The target is a heavy-metal-associated domain-containing protein from Pseudomonadota, or possibly one domain of it: MLRMFLLLNALLALTGCDAGGPEATSQIAPQAVARTVEIELSVPGMTCPACPITVRKALEAVPGVGAVEVDFDHKTARVRYDPDRATPEQLLQATANAGYPAQPVLANRTGESP

The starting binder is an antibody Fv: VH: EVQLQQSGAELVKPGASVKLSCTASGFIVYFSYIHWVKQRPEQGLEWIGRIRQQIGDLKYDPKFQGKATITADTSSNTAYLQLSSLTSEDTAVYYCARLKPLAYWGQGTTLTVSS VL: DIVLTQSQKFMSTSVGDRVSVTCKASQNVGTDLAWYQQKPGQSPKALIYSASNRYSGVPDRFTGSGSGTDFTLTISNVQSEDLAEYFCQQDYSDPYTFGGGTKLEIK

Backbone model:
């Protein structure tokens, strides 16, 4: 339940009758937990030294994108994004509009890390 | 153009199983949440569950645990809802949908469970 | 499960009016609430996500507001094509749940 998070107790110094419930349950605080997913894009058109900058900026401009890591040598971009705010289609459109059509890379089960 | 095309109406007998399909065009199922929703006139809309293959997310409403099985096939870009041990309570319209941030609903599949 | 209550099952209005459909959650859902429109014989159509954000292509006469437990869908300048049932839905926690619906009739 990624959207349910415990707001932990604040430690109060001294006095008063504020020794409230030390184990407040998490179900009362509607703190949205940022949930991100990651997609890898193949961007074969990144053939120049400035290309990674353009690709990164195009992806970062999509609302809901949190992080972009561009690998010029392998011509890939790894994008972490909020799946409630952004879609892969929007990411692909952003790079295409910038002149760098991309294709998603499916995760490998044996190579996937936590 | 984004579309979710669902399989046709089904008329089945109690005790049987049925597998409903939902084929996407204009987006990739592997990278999307696909939700299944049941609608009966008197009970409104009920969320059955969701799948997102990208992150291994597969969730069910506890009411549908053991009744529903949600799967997806990357090569056909299709999500499936299998319903088992059918009873008259399973007679409904079933929708597949993607929700926020770009929502689309399939046209619905009418399932009738009748002797 | 989070229960969503739409206290008005039926509402009647006239073209040009302003109408408000309410939805009350049994617990605080922040802004994780959506609104759907379902016209007779059709599948649901999404109107609002995250309490107040209109989906692309949704007329600006549809406005979502609220947070926490009390939410409102306001339809200004009601049109004859707004004849439909309106549902709220929370995506704060699993299982996702829907309100019972509000049927809007146009006189």
């Amino acid at each position: 339940m990624l959207r349910m998070f415990l707001l932990l107790n604040a430690l109060l110094a001294l006095t008063g009758c504020d020794a409230g419930g030390p184990e407040a349950t998490s179900q009362i605080a509607p703190q949205a937990v940022a949930r991100t997913v990651e997609i890898e894009l193949s961007v074969p058109g990144m053939t120049c030294p400035a290309c990674p900058i353009t690709v990164r900026k195009a992806l970062e401009a999509v609302p809901g994108v949190g992080a972009v890591e561009v690998d010029f040598d392998h011509k890939t971009a790894r994008v972490r994004y909020d799946p409630d705010r952004a879609t892969p289609e929007q990411l692909l459109q952003a790079t295409a509009n910038a002149g760098y059509p991309a294709q998603p890379v499916l995760a490998n089960r044996t190579g996937e890390s936590p | 153009e984004v579309q979710l095309q669902q399989s046709g109406a089904e008329l089945v007998k109690p005790g049987a199983s049925v597998k409903l399909s939902c084929t996407a065009s204009g987006f990739i199922v592997y990278f999307s949440y696909i939700h299944w929703v049941k609608q009966r006139p008197e009970q409104g809309l009920e969320w059955i569950g969701r799948i997102r293959q990208q992150i291994g997310d597969l969730k069910y409403d506890p009411k549908f645990q053991g009744k529903a099985t949600i799967t997806a096939d990357t090569s056909s870009n299709t999500a499936y809802l299998q319903l088992s041990s059918l009873t008259s309570e399973d007679t409904a319209v079933y929708y597949c949908a993607r929700l926020k941030p770009l929502a689309y609903w399939g046209q619905g599949t009418t399932l009738t469970v009748s002797s | 499960d989070i229960v969503l209550t739409q206290s008005q099952k039926f509402m009647s209005t006239s073209v040009g009016d302003r109408v408000s459909v309410t939805c009350k959650a049994s617990q605080n859902v922040g802004t994780d609430l959506a609104w759907y429109q379902q016209k007779p014989g059709q599948s649901p159509k999404a109107l609002i996500y995250s309490a107040s954000n209109r989906y692309s292509g949704v007329p600006d006469r549809f406005t979502g507001s609220g947070s926490g437990t009390d939410f409102t869908l306001t339809i200004s300048n009601v049109q004859s094509e707004d004849l439909a049932e309106y549902f709220c839905q929370q995506d704060y926690s699993d299982p996702y749940t829907f309100g019972g619906g509000t049927k809007l009739e146009i006189k």

The site spans the target's strands (Val37 to Ile39, Tyr81, Pro104 to Leu106), helical residues Pro88 and Glu89, and loops bearing Arg35, Pro83, Asp84 and Thr87. Numbering is sequential along each chain and follows no antibody scheme. All structures and binding outcomes are computed predictions, with no measurements behind them.

## Design 1

Heavy-chain Gly26Asn + Phe31Ile is combined with light-chain Tyr92Gln. Phe31 sits against target Ile39, Pro88, Pro104 and Leu106, Gly26 grazes target Glu89, and Tyr92 has no stable contact. Predicted affinity is lower than for the starting binder. The variant cannot be placed reliably, perhaps because isoleucine covers the hydrophobic patch less fully than a ring does.

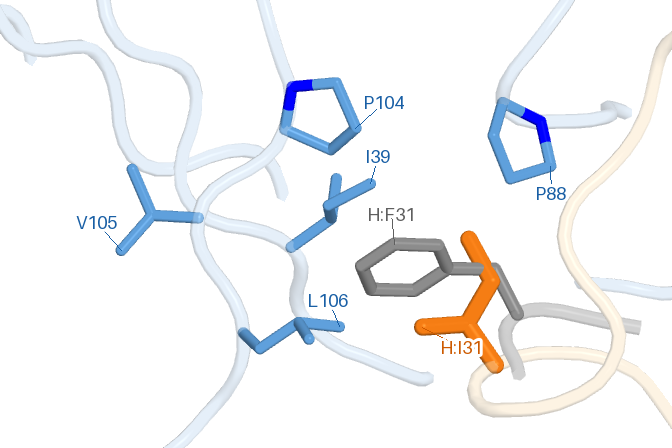
Heavy-chain Phe31Ile is overlaid on the earlier pose, with the old side chain gray, the new one orange, and target residues including Ile39, Pro88 and Leu106 blue. Only one of the repeated predictions is pictured each time, with dashes for its possible hydrogen bonds; the discussion ignores those that don't recur across predictions.

## Design 2

Heavy-chain Phe27Asn + Phe31Val replaces two rings, one resting on target Glu89 and the other on the hydrophobic patch. This is expected to be a much weaker binder. Its binding mode is uncertain, and the lost nonpolar surface is a plausible cause.

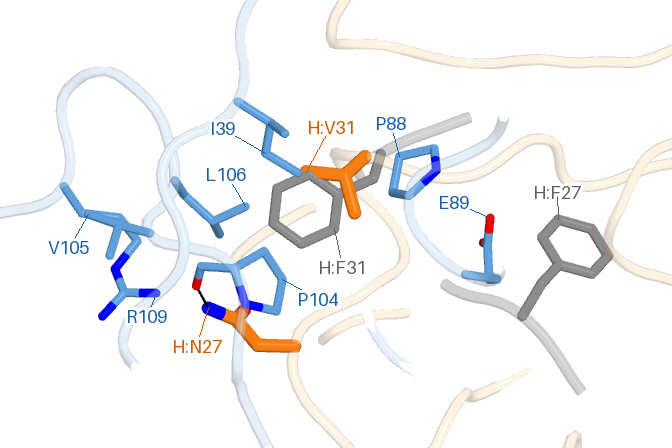
Heavy-chain Phe27Asn + Phe31Val is shown with target Ile39, Pro88, Glu89, Pro104 and Leu106.

## Design 3

In heavy-chain Arg52Phe + Asp57Glu, the original arginine hydrogen-bonds to target Tyr81, while the aspartate has no consistent partner. Predicted affinity is much higher, and both mutations are carried forward.

Phe52 lies against target Val37 and Pro83, and Glu57 forms a salt bridge with target Arg35. The binder shifts, giving up some packing by heavy-chain Tyr30, Gln54 and Leu102. The pair probably matches this surface better, with a ring on nonpolar residues, less positive charge near Arg35 and a longer acid to reach it.

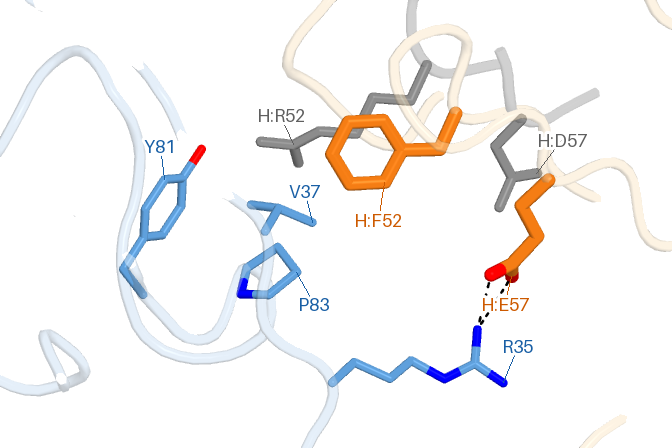
Heavy-chain Arg52Phe + Asp57Glu appears beside target Arg35, Val37, Tyr81 and Pro83.

## Design 4

Heavy-chain Phe27His + Arg98Asn alters residues that meet target Glu89, Phe27 by packing and Arg98 by a salt bridge. Against the best design so far, predicted affinity is much lower. No dependable pose emerges, possibly because neutral asparagine cannot replace the charge pairing.

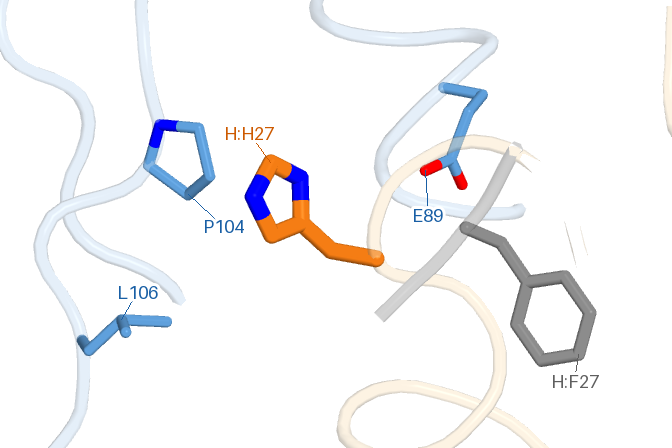
Heavy-chain Phe27His is shown with target Glu89, Pro104 and Leu106.

## Design 5

Heavy-chain Val29Ile + Ser32Tyr enlarges two CDR-H1 residues that make no lasting target contact. A much weaker binder is predicted. Ile29 stays unengaged, while Tyr32 lies along target Thr87, Pro88 and Glu89 and hydrogen-bonds to the glutamate. In the shifted pose, Glu89 loses heavy-chain Phe27 and its salt bridge with heavy-chain Arg98, which may outweigh the new contacts.

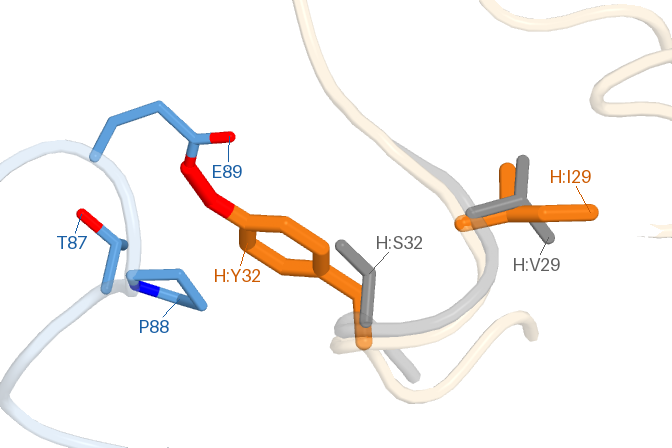
Heavy-chain Val29Ile + Ser32Tyr is drawn in the new pose with target Thr87, Pro88 and Glu89.

## Design 6

Heavy-chain Ser32Tyr is now paired with light-chain Thr31Asn; neither original residue steadily engages the target. Predicted affinity is lower. Tyr32 meets target Thr87 and Pro88 and hydrogen-bonds to Glu89, while Asn31 finds no partner. Heavy-chain Tyr30 regains target Leu106, but heavy-chain Phe27 and Tyr33 lose their packing. The Arg98 salt bridge breaks again, a likely cost.

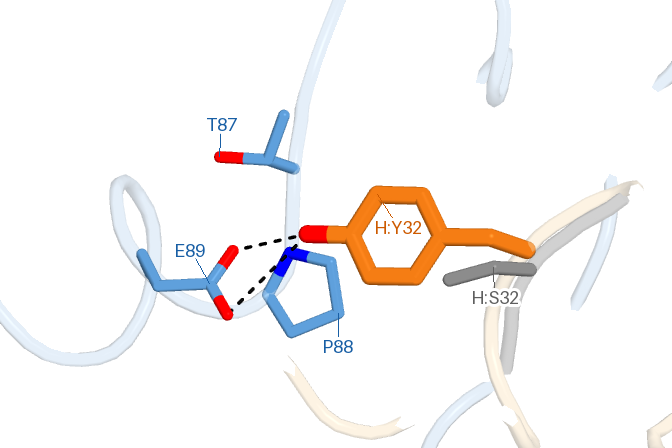
Heavy-chain Ser32Tyr appears in the new pose beside target Thr87, Pro88 and Glu89.

## Design 7

Heavy-chain Phe31Met + Lys100Glu changes the ring on the hydrophobic patch and the lysine that forms a salt bridge with target Asp84. The result is expected to bind much more weakly, and its position is unresolved. Glutamate would probably repel Asp84, and flexible methionine may fit the patch less well.

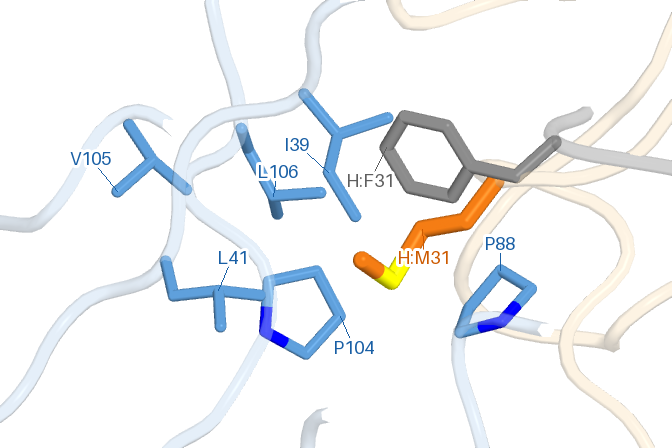
Heavy-chain Phe31Met is shown with target Ile39, Leu41, Pro88, Pro104 and Leu106.

## Design 8

Heavy-chain Glu57Asp + Arg98Pro replaces the salt-bridge partners of target Arg35 and Glu89, respectively. Predicted affinity falls. Neither new residue holds a contact. The binder settles differently, adding contacts through heavy-chain Ile28, Tyr30 and Leu102 while Tyr33 leaves target Pro83, but the additions apparently do not repay the lost bridges.

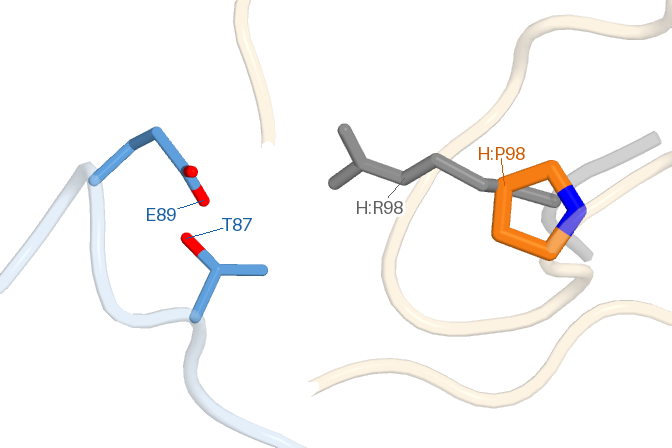
Heavy-chain Arg98Pro is drawn with target Thr87 and Glu89.

## Design 9

In heavy-chain Gly26Trp + Phe52Tyr, the glycine only brushes target Glu89, and the phenylalanine covers target Val37 and Pro83. This is expected to be a weaker binder. Trp26 remains marginal, and Tyr52 keeps Val37 but loses Pro83, although heavy-chain Tyr30 reaches target Leu106. The added hydroxyl may suit this nonpolar spot poorly, or the bulky tryptophan may disturb its loop.

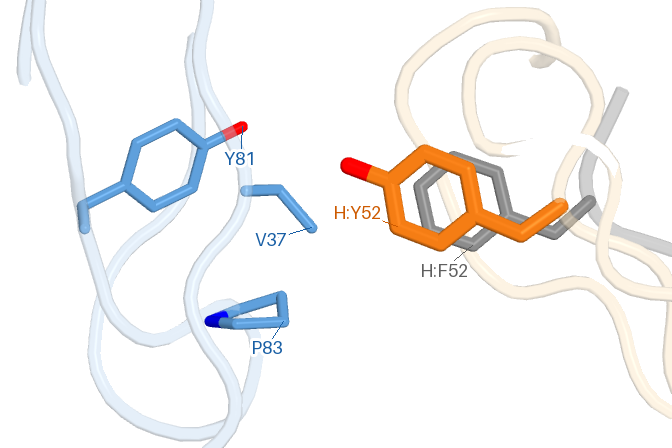
Heavy-chain Phe52Tyr appears with target Val37, Tyr81 and Pro83.

## Design 10

Heavy-chain Tyr33Arg + Phe52Ile exchanges rings that rest on target Pro83, with Phe52 also touching Val37. Predicted affinity is much lower. Arg33 keeps Pro83 and pairs with target Asp84, but Ile52 disengages, and heavy-chain Glu57 and Lys100 lose their salt bridges. Arg33 may compete with Lys100 for the same acid, so that a new bridge displaces an existing one.

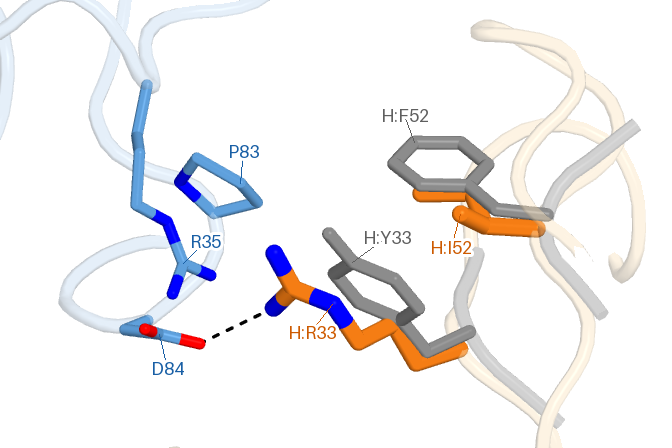
Heavy-chain Tyr33Arg + Phe52Ile is shown in the new pose with target Arg35, Pro83 and Asp84.

## Design 11

Heavy-chain Phe31Tyr + Pro101Ile modifies the ring on the hydrophobic patch and a CDR-H3 proline lying along target Asp84 to Thr87. Binding is predicted to be much weaker, with no trustworthy placement. Burying a hydroxyl among nonpolar residues could be costly, though its effect cannot be separated from the proline's replacement.

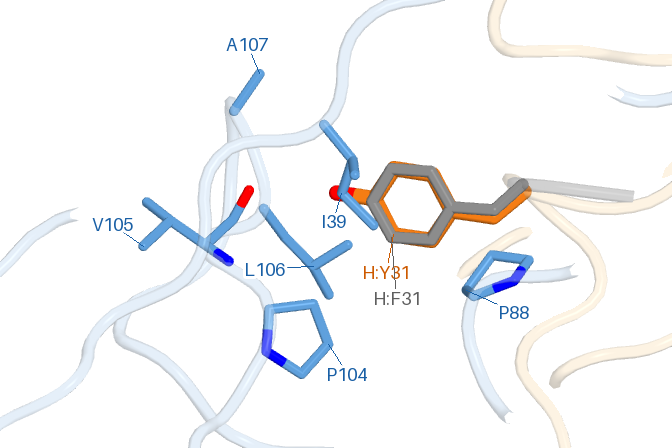
Heavy-chain Phe31Tyr is overlaid on the earlier pose beside target Ile39, Pro88, Pro104 and Leu106.

## Design 12

Heavy-chain Ser32Tyr is combined with light-chain Tyr55His + Asp91Ser, all at positions without persistent target contacts. Predicted affinity is higher, and all three mutations join the best design so far.

Tyr32 rests on target Thr87 and Pro88 and hydrogen-bonds to both the side chain and backbone of Glu89. Heavy-chain Tyr30 regains target Leu106 and Phe27 leaves Glu89, but unlike in designs 5 and 6, the Arg98 salt bridge survives. The new light-chain residues do not engage the target, so they may act indirectly, letting Tyr32 and Arg98 share Glu89.

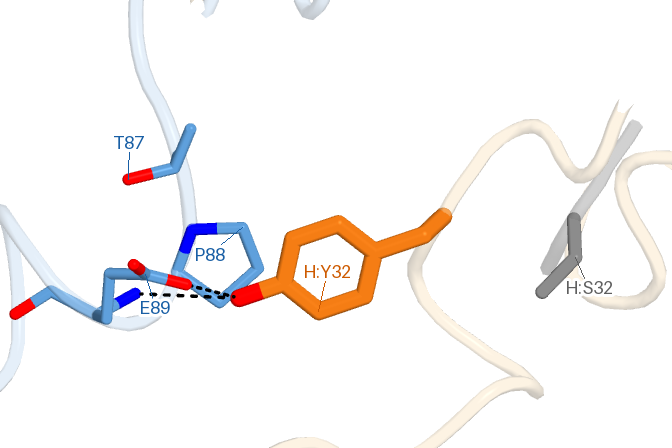
Heavy-chain Ser32Tyr is drawn with target Thr87, Pro88 and Glu89.

## Design 13

Heavy-chain Tyr32Lys + Tyr33Phe replaces the tyrosine bonded to target Glu89 and its neighbour, which touches target Pro83 and now hydrogen-bonds to Arg35. A weaker binder is expected. Lys32 only skims the surface, and Phe33 leans on Arg35 without a hydroxyl to bond with it. The lost hydrogen bonds and ring packing probably account for the decline.

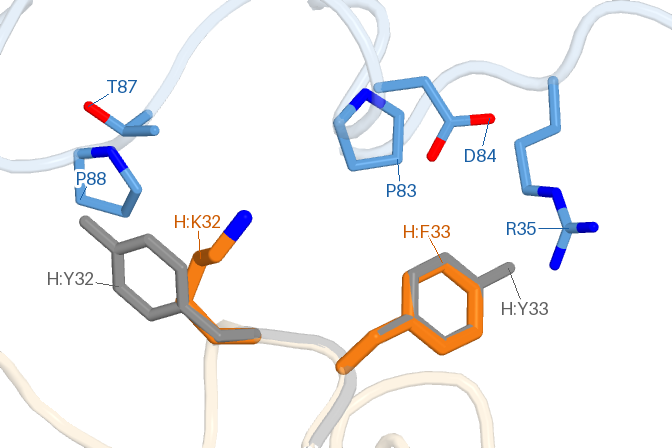
Heavy-chain Tyr32Lys + Tyr33Phe appears in the new pose with target Arg35, Pro83, Thr87 and Pro88.

## Design 14

In heavy-chain Leu99Asp + Pro101Ile, the leucine has no regular partner, and the proline touches target Asp84, Arg85 and Thr87. This is expected to be a stronger binder, and both mutations are kept.

Their own contacts do not explain the gain: Asp99 sits near the like-charged target Glu89, and Ile101 is unengaged. The benefit may come from a shifted pose, in which heavy-chain Ile28 reaches target Pro104 and Leu106, and Tyr33 trades packing on target Pro83 for a hydrogen bond to Asp84. Heavy-chain Tyr32 gives up target Thr87 and the Glu89 side-chain bond.

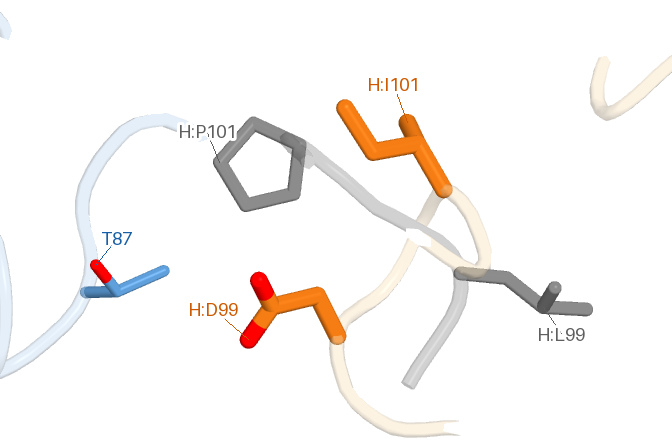
Heavy-chain Leu99Asp + Pro101Ile is shown in the new pose with target Thr87.

## Design 15

Heavy-chain Tyr30Gly + Tyr33Phe changes one tyrosine lying against target Leu106 and Thr110 and another hydrogen-bonded to target Arg35 and Asp84. Predicted affinity is much lower. Gly30 holds no contact, and Phe33 meets only target Pro83. Heavy-chain Phe31 also slips off target Pro104 and Leu106, and Gln54 off Val37, suggesting that one or both tyrosines help position the wider interface.

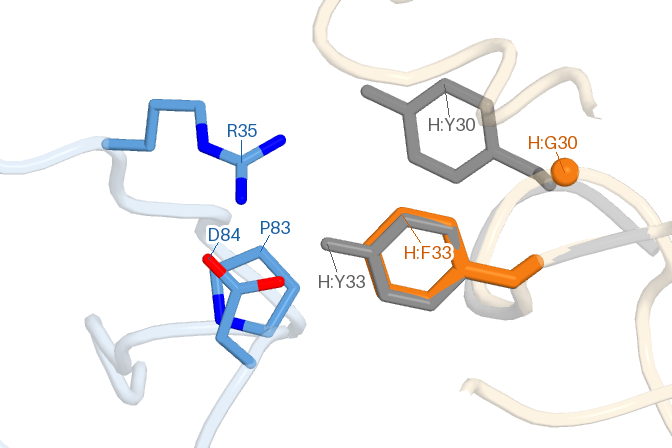
Heavy-chain Tyr30Gly + Tyr33Phe is drawn in the new pose with target Arg35, Pro83 and Asp84.

## Final design and target preferences

Design 14 is the best overall, with much higher predicted affinity than the start and a confidently modelled interface. It carries heavy-chain Ser32Tyr + Arg52Phe + Asp57Glu + Leu99Asp + Pro101Ile and light-chain Tyr55His + Asp91Ser.

Its sequence is: VH: EVQLQQSGAELVKPGASVKLSCTASGFIVYFYYIHWVKQRPEQGLEWIGRIFQQIGELKYDPKFQGKATITADTSSNTAYLQLSSLTSEDTAVYYCARDKILAYWGQGTTLTVSS VL: DIVLTQSQKFMSTSVGDRVSVTCKASQNVGTDLAWYQQKPGQSPKALIYSASNRHSGVPDRFTGSGSGTDFTLTISNVQSEDLAEYFCQQSYSDPYTFGGGTKLEIK

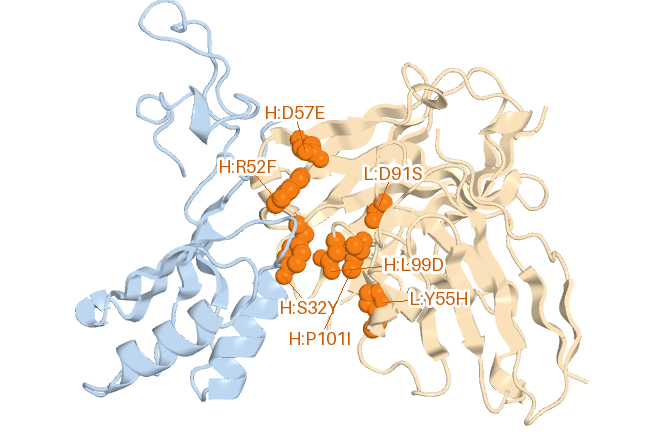
The final complex shows the target in pale blue, the binder in pale orange, and side chains changed from the start as orange spheres.

The predictions favor a heavy-chain interface of nonpolar packing flanked by complementary charges, although no mutation is tested alone. The target's Ile39, Pro88, Pro104 and Leu106 patch prefers phenylalanine at heavy-chain position 31, supported by Ile28 and Tyr30, and target Pro83 suits phenylalanine at 52. Heavy-chain Glu57, Arg98 and Lys100 pair with target Arg35, Glu89 and Asp84, respectively. Tyrosines at heavy-chain 32 and 33 add hydrogen bonds, with Tyr32 favored only where the Arg98 bridge persists.

The predictions disfavor designs that replace either phenylalanine, even with tyrosine, remove the Tyr33 hydroxyl, or gain new contacts at the expense of the established salt bridges.